Biochemist: A binder for this ArsR family transcriptional regulator from Halobacteria faces an acid-rich surface, where any polar group it buries must trade water for a new partner. Which side chains make that trade worthwhile?

The target sequence is: MRKSADWMTIWDDRILEIMSAEGPTSPTPLSKHEYVDIGKSGVSKRLNRMKDHGLVQELGNGVYSITPAGESYLEGELDAKSIEEGSEAENGDENAHV

The starting nanobody, numbered sequentially like the target, is: EVQLVESGGGVVQPGGSLRLSCAASGFTISKDNIYWYRQAAGIERELIASINALGILFYVDSVKGRFTISRDNSENTMYLQMNSLRAEDTGLYYCAAWGPEWYLYPPLSYWGQGTLVTVSS

Structural biologist: Every structure and binding effect here is computed, not measured. At the start, the nanobody has no reliable placement on the target.

Biochemist: What does W98Q, in CDR3, do in round one?

Structural biologist: Without a placement, Trp98 has no contacts to assign. Predicted binding is improved, and the mutation is kept. Gln98 hydrogen-bonds to target Gln57 and rests against target Pro68, so a slim amide probably suits this spot better than a bulky indole.

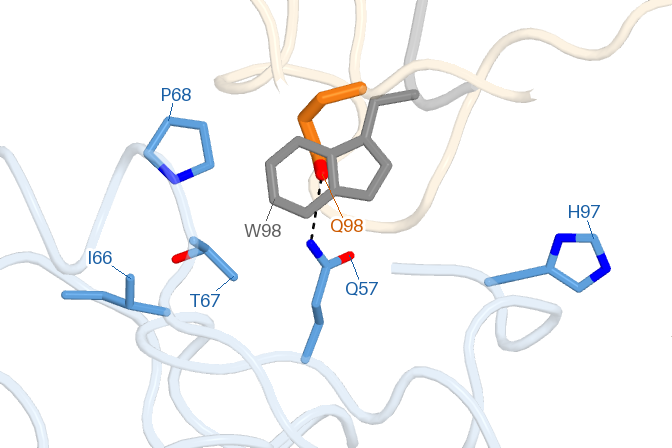
W98Q beside target Gln57, Thr67 and Pro68, with the old side chain gray, the new one orange and target residues blue. The close-ups each come from a single predicted structure, whose polar contacts are dashed; the text follows the consensus of the predictions, so the two can differ.

Biochemist: And P100V, further along CDR3?

Structural biologist: Pro100 has no consistent target partner. The mutation is predicted to be neutral and is set aside. The binder shifts, but valine finds no partner either.

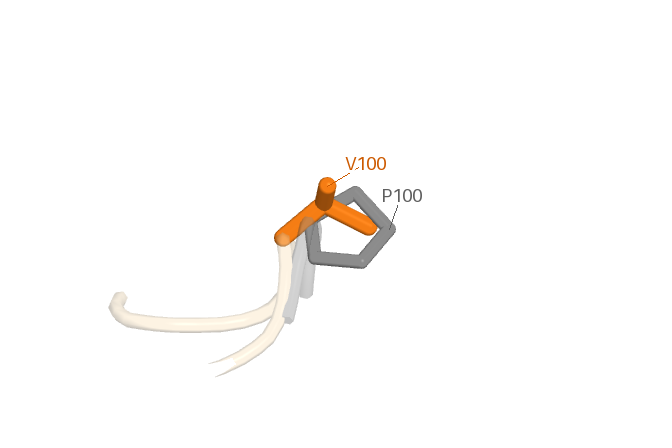
P100V, with no target residue close enough to draw.

Biochemist: What about I56V in CDR2?

Structural biologist: Ile56 grazes the target from Ser20 to Gly23. Predicted binding is essentially unchanged, so isoleucine stays. Valine settles against target Glu22 in a shifted pose, apparently an even trade.

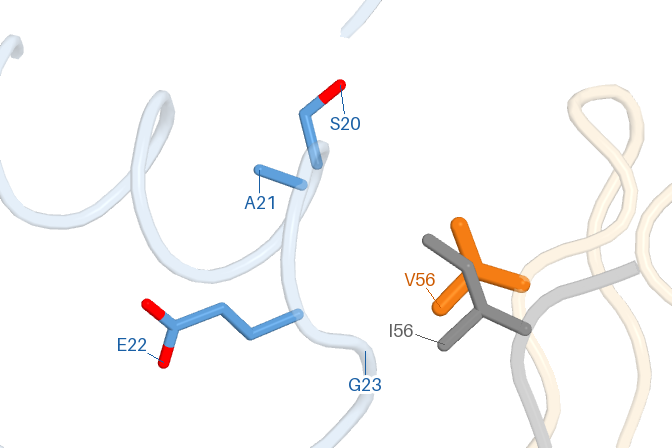
I56V near target Ser20, Ala21, Glu22 and Gly23.

Biochemist: How does W102D/P106R, in CDR3, fare in round four?

Structural biologist: Trp102 lies against target Pro68 and Ala69, while Pro106 has no lasting contact. Predicted affinity is about the same, and neither mutation is kept. Asp102 loses the indole's contacts, and Arg106 brushes target Gln57. As the binder moves, its Gln98 leaves target Pro68 and its Leu104 meets target Ala69, which may compensate.

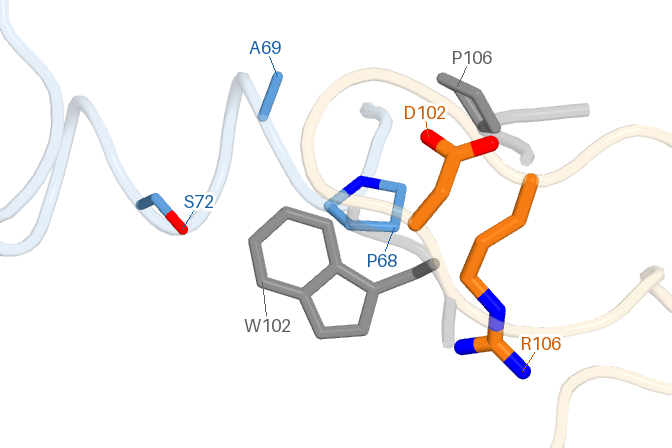
W102D/P106R with target Pro68, Ala69 and Ser72.

Biochemist: And Y35F/I56V/F58M, across CDR1 and CDR2?

Structural biologist: Tyr35 hydrogen-bonds to target Gln57 and contacts Leu59, Ile56 skims target Ser20 to Gly23, and Phe58 sits against target Pro24 and Val63. Predicted binding is weaker, with no dependable placement, so the set is dropped. Losing the tyrosine hydroxyl or the phenylalanine ring could be responsible, but neither is isolated.

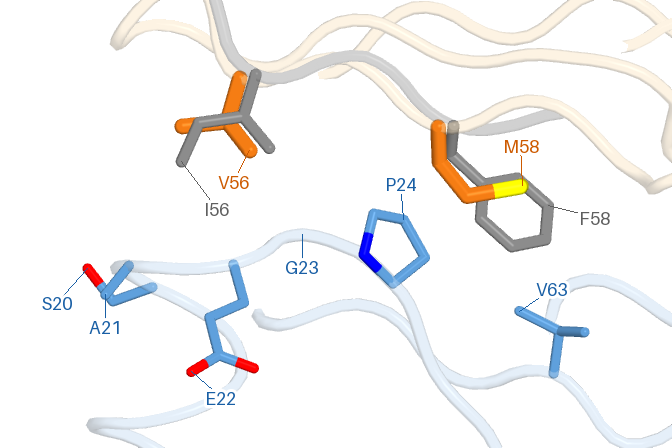
I56V and F58M with target Ser20 to Pro24 and Val63.

Biochemist: What does P106L do?

Structural biologist: Pro106 still lacks a regular partner. Predicted binding is unchanged, and proline remains. Leucine reaches target Gly54, a contact that seems to add little.

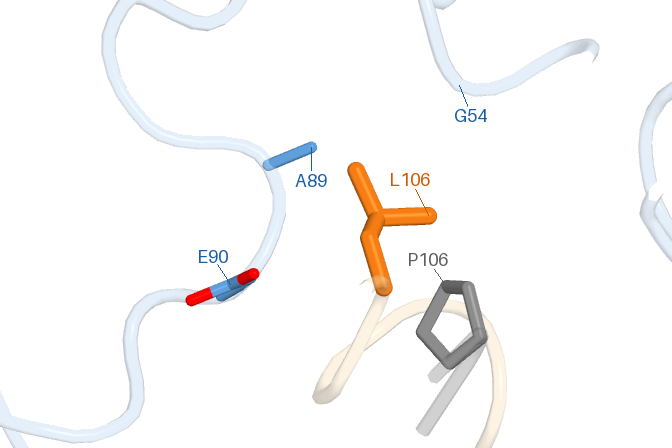
P106L near target Gly54, Ala89 and Glu90.

Biochemist: Round seven brings L54K/W102D/P107G. What happens?

Structural biologist: Leu54 in CDR2 grazes target Ser20. In CDR3, Trp102 covers target Pro68 and Ala69, and Pro107 brushes target Gln57. Predicted affinity is far higher, making this the best design so far. In a shifted pose, Lys54 hydrogen-bonds to the side chain and backbone of target Ser20 and forms a salt bridge with target Glu71. Asp102 has no stable contact, and Gly107 only skims target Gln57. Lysine's charged amine plausibly suits those oxygens as leucine cannot, though the three mutations share the credit.

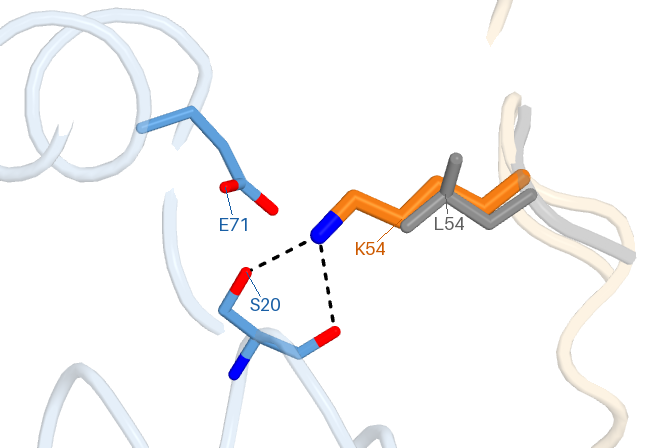
L54K with target Ser20 and Glu71.

Biochemist: And P106D/G107Y on that background?

Structural biologist: Pro106 has no firm contact, and Gly107 lightly touches target Gln57. Predicted binding is greatly reduced, so both are retained. The variant cannot be placed reliably. Another carboxylate near an acidic target, or a large ring replacing glycine, might be the cause.

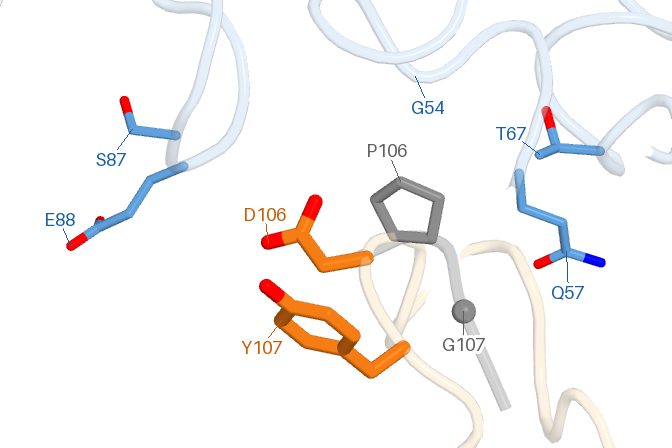
P106D/G107Y laid onto the earlier design's pose, with target Gly54, Gln57, Thr67 and Glu88.

Biochemist: What about Y35D/Y103A/Y105N?

Structural biologist: Tyr35 engages target Gln57 and Leu59. In CDR3, Tyr103 leans on target Pro68 and Tyr105 grazes target Glu88. The set is predicted to be strongly deleterious and is discarded. No trustworthy pose remains, perhaps because so much aromatic surface disappears at once.

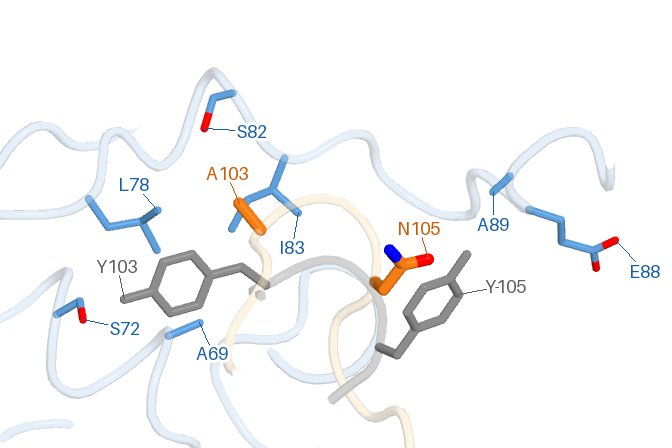
Y103A and Y105N with target Ala69, Ser72, Ile83 and Glu88.

Biochemist: How does N33W, in CDR1, do in round ten?

Structural biologist: Asn33 makes no consistent target contact. Predicted binding is much weaker, so asparagine stays. The variant has no reliable placement, and lost contacts cannot explain that. There may be too little room for an indole.

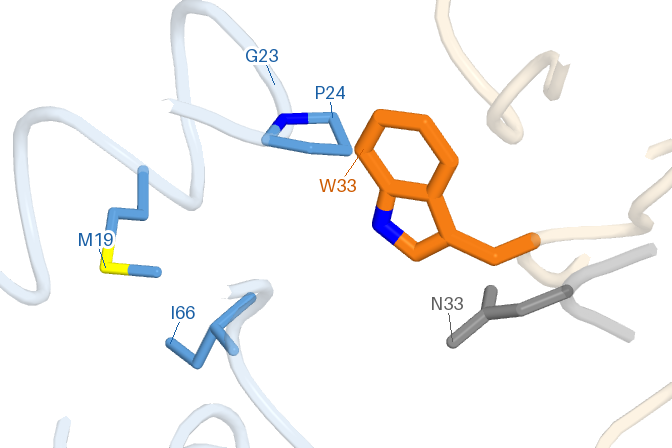
N33W with target Met19, Gly23, Pro24 and Ile66.

Biochemist: And Y103L?

Structural biologist: Tyr103 rests on target Pro68. The variant is superior by the score and becomes the best design so far. The binder repositions, and Leu103 meets target Ile83, probably a good match between two branched hydrocarbon side chains.

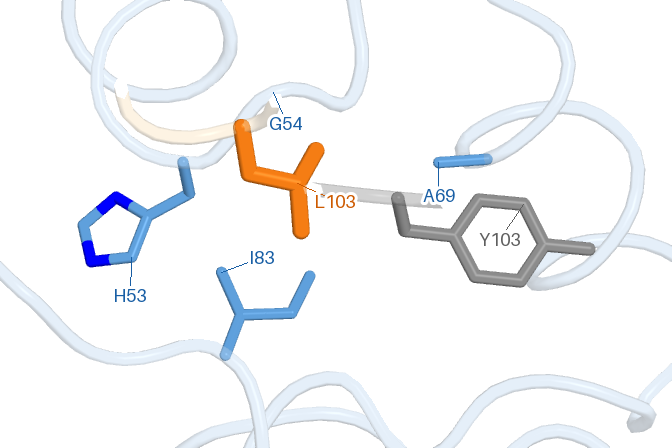
Y103L, with the old binder laid onto the new pose, near target His53, Gly54, Ala69 and Ile83.

Biochemist: What does P106R do by itself?

Structural biologist: Pro106 again has no lasting partner. Predicted affinity is lower, and the mutation is dropped. Arginine gains no stable contact, while a shift pulls binder Glu101 off target Pro68 and Ala69, breaking its hydrogen bond to the Ala69 backbone. The cost seems indirect and dependent on context, since the round four pair was neutral.

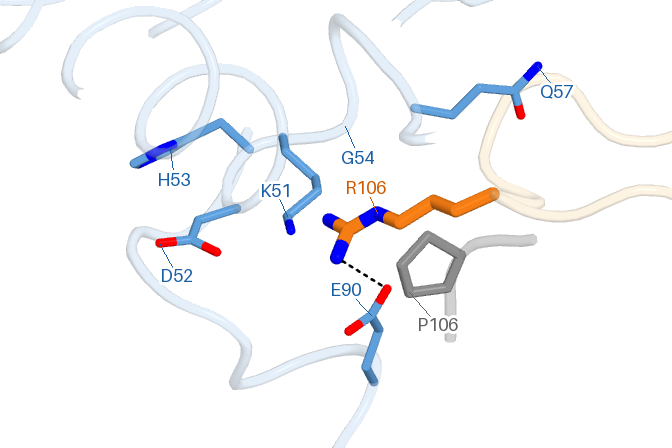
P106R with target Lys51 to Gly54, Gln57 and Glu90.

Biochemist: And N33W again, now with Leu103 in the binder?

Structural biologist: Asn33 still has no regular target partner. Predicted binding is sharply reduced, and tryptophan is again rejected. With no dependable pose in either background, bulk here looks poorly tolerated.

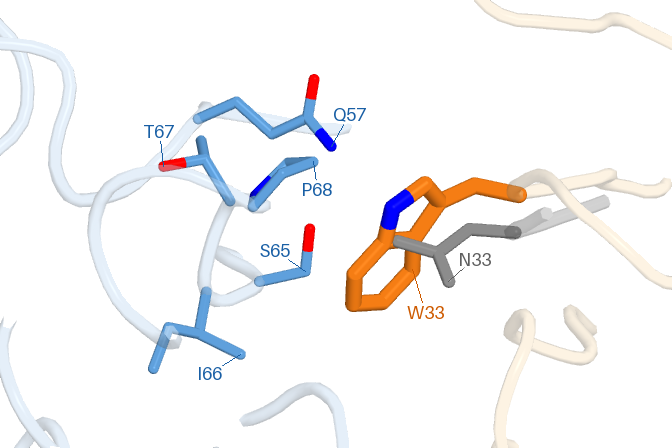
N33W with target Gln57 and Ser65 to Pro68.

Biochemist: Round fourteen is N33D/I56L/Q98L. What follows?

Structural biologist: Asn33 has no firm contact, Ile56 now sits against target Ala21, and Gln98 hydrogen-bonds to target Gln57 and contacts Pro68. The variant is far inferior by the score and is not kept. Asp33 finds no partner, Leu56 moves to target Glu22 and Gly23, and Leu98 merely brushes target Gln57. Binder Glu101 also loses target Pro68 and Ala69 as the pose changes. The missing amide at binder position 98 is one suspect.

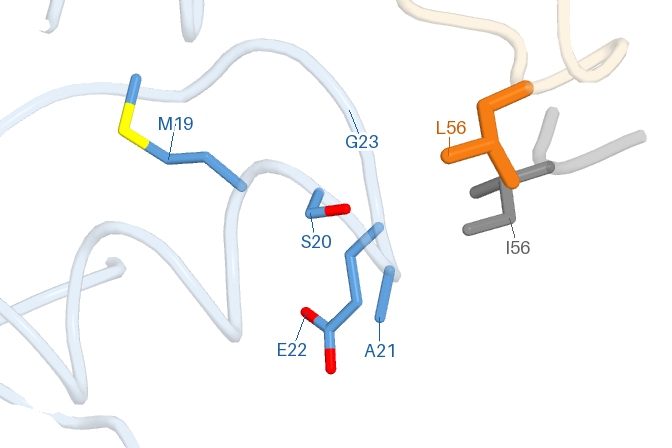
I56L with target Met19 to Gly23.

Biochemist: What about Q98V alone?

Structural biologist: Gln98 has those same contacts with target Gln57 and Pro68. Predicted affinity is much lower, so glutamine stays. Valine hardly reaches target Gln57, and the binder shifts. Its Leu103 gains target Pro68, but its Tyr35 loses the hydrogen bond to target Gln57, and its Glu101 loses target Pro68 and the Ala69 backbone bond. Glutamine probably helps hold the pose that these neighbouring contacts need.

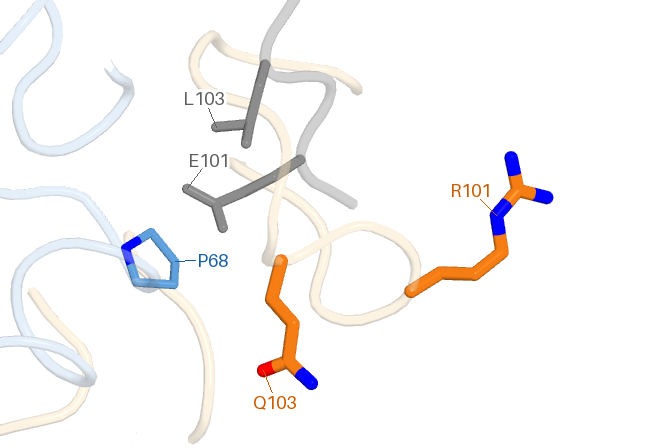
L103Q and E101R, with the old binder laid onto the new pose, near target Pro68.

Biochemist: And F58Y/E101R/L103Q, which is round fifteen, just ahead of Q98V and on the same background?

Structural biologist: Phe58 lies against target Pro24 and Val63, and Leu103 against target Ile83. Glu101 contacts target Pro68 and Ala69, hydrogen-bonding to Thr67 and the Ala69 backbone. Predicted binding is reduced, and the set is dropped. In a shifted pose, Tyr58 keeps the ring's contacts, Arg101 has no stable partner, and Gln103 grazes target Pro68 and Ala69. The charge reversal or the lost hydrophobic contact may be responsible.

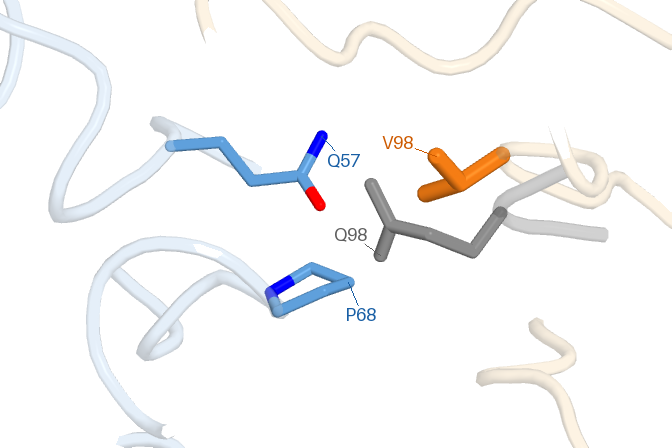
Q98V with target Gln57 and Pro68.

Biochemist: How does P100V/L108P, in CDR3, fare?

Structural biologist: Pro100 has no consistent contact, and Leu108 skims target Gln57 and Leu59. Predicted binding is stronger, and both mutations are kept. Val100 remains unpartnered, while Pro108 settles on target Leu59. The pose adjusts, giving binder Leu103 a backbone-to-backbone hydrogen bond with target Gly54 and bringing binder Pro106 against target Gly54 and Gln57. Relocating a proline may reshape the loop favourably. P100V was neutral alone, which points toward L108P, although that was in an earlier background.

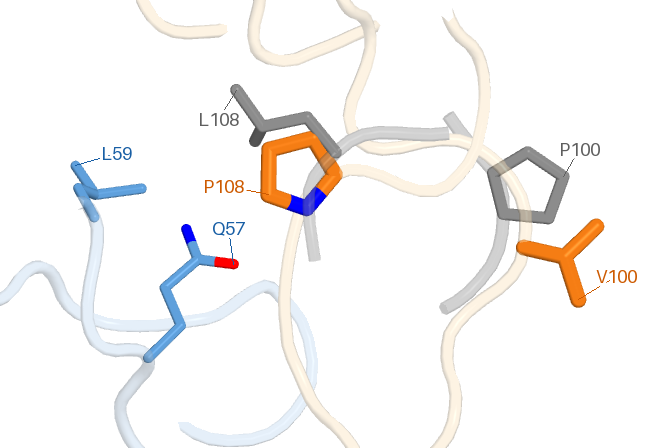
P100V/L108P with target Gln57 and Leu59.

Biochemist: Which design is best overall?

Structural biologist: The one carrying L54K/W98Q/P100V/W102D/Y103L/P107G/L108P. Its predicted binding is far stronger than the starting design's, and its interface is modelled with confidence.

Its sequence is: EVQLVESGGGVVQPGGSLRLSCAASGFTISKDNIYWYRQAAGIERELIASINAKGILFYVDSVKGRFTISRDNSENTMYLQMNSLRAEDTGLYYCAAQGVEDLLYPGPSYWGQGTLVTVSS

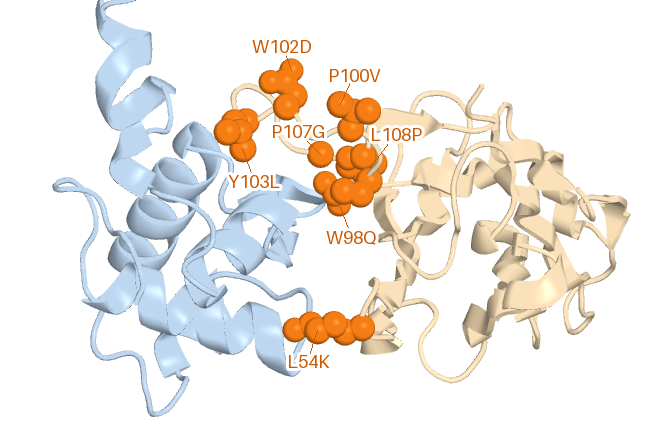
The final complex, with the target pale blue, the binder pale orange and side chains that differ from the start as orange spheres.

Biochemist: So what does this target want from a binder?

Structural biologist: The predictions favor hydrogen bonds to target Gln57, supplied by binder Gln98, Tyr35 and the Gly107 backbone, with the clearest evidence for the amide of Gln98. Nonpolar contacts surround them: binder Tyr35, Pro108 and framework Tyr37 and Leu47 cover target Leu59, the ring of binder Phe58 meets target Pro24 and Val63, and aliphatic binder Leu103 meets target Ile83. The favored designs also pair binder Lys54 with target Ser20 and Glu71, and binder Glu101 with the target's Ala69 backbone, though neither is varied alone.

On the binder, the predictions argue against tryptophan at 33, hydrophobic replacements at 98 and removing several interface tyrosines together, and they suggest caution with charge at 106. Even a position without a target contact of its own can disturb the modelled interface.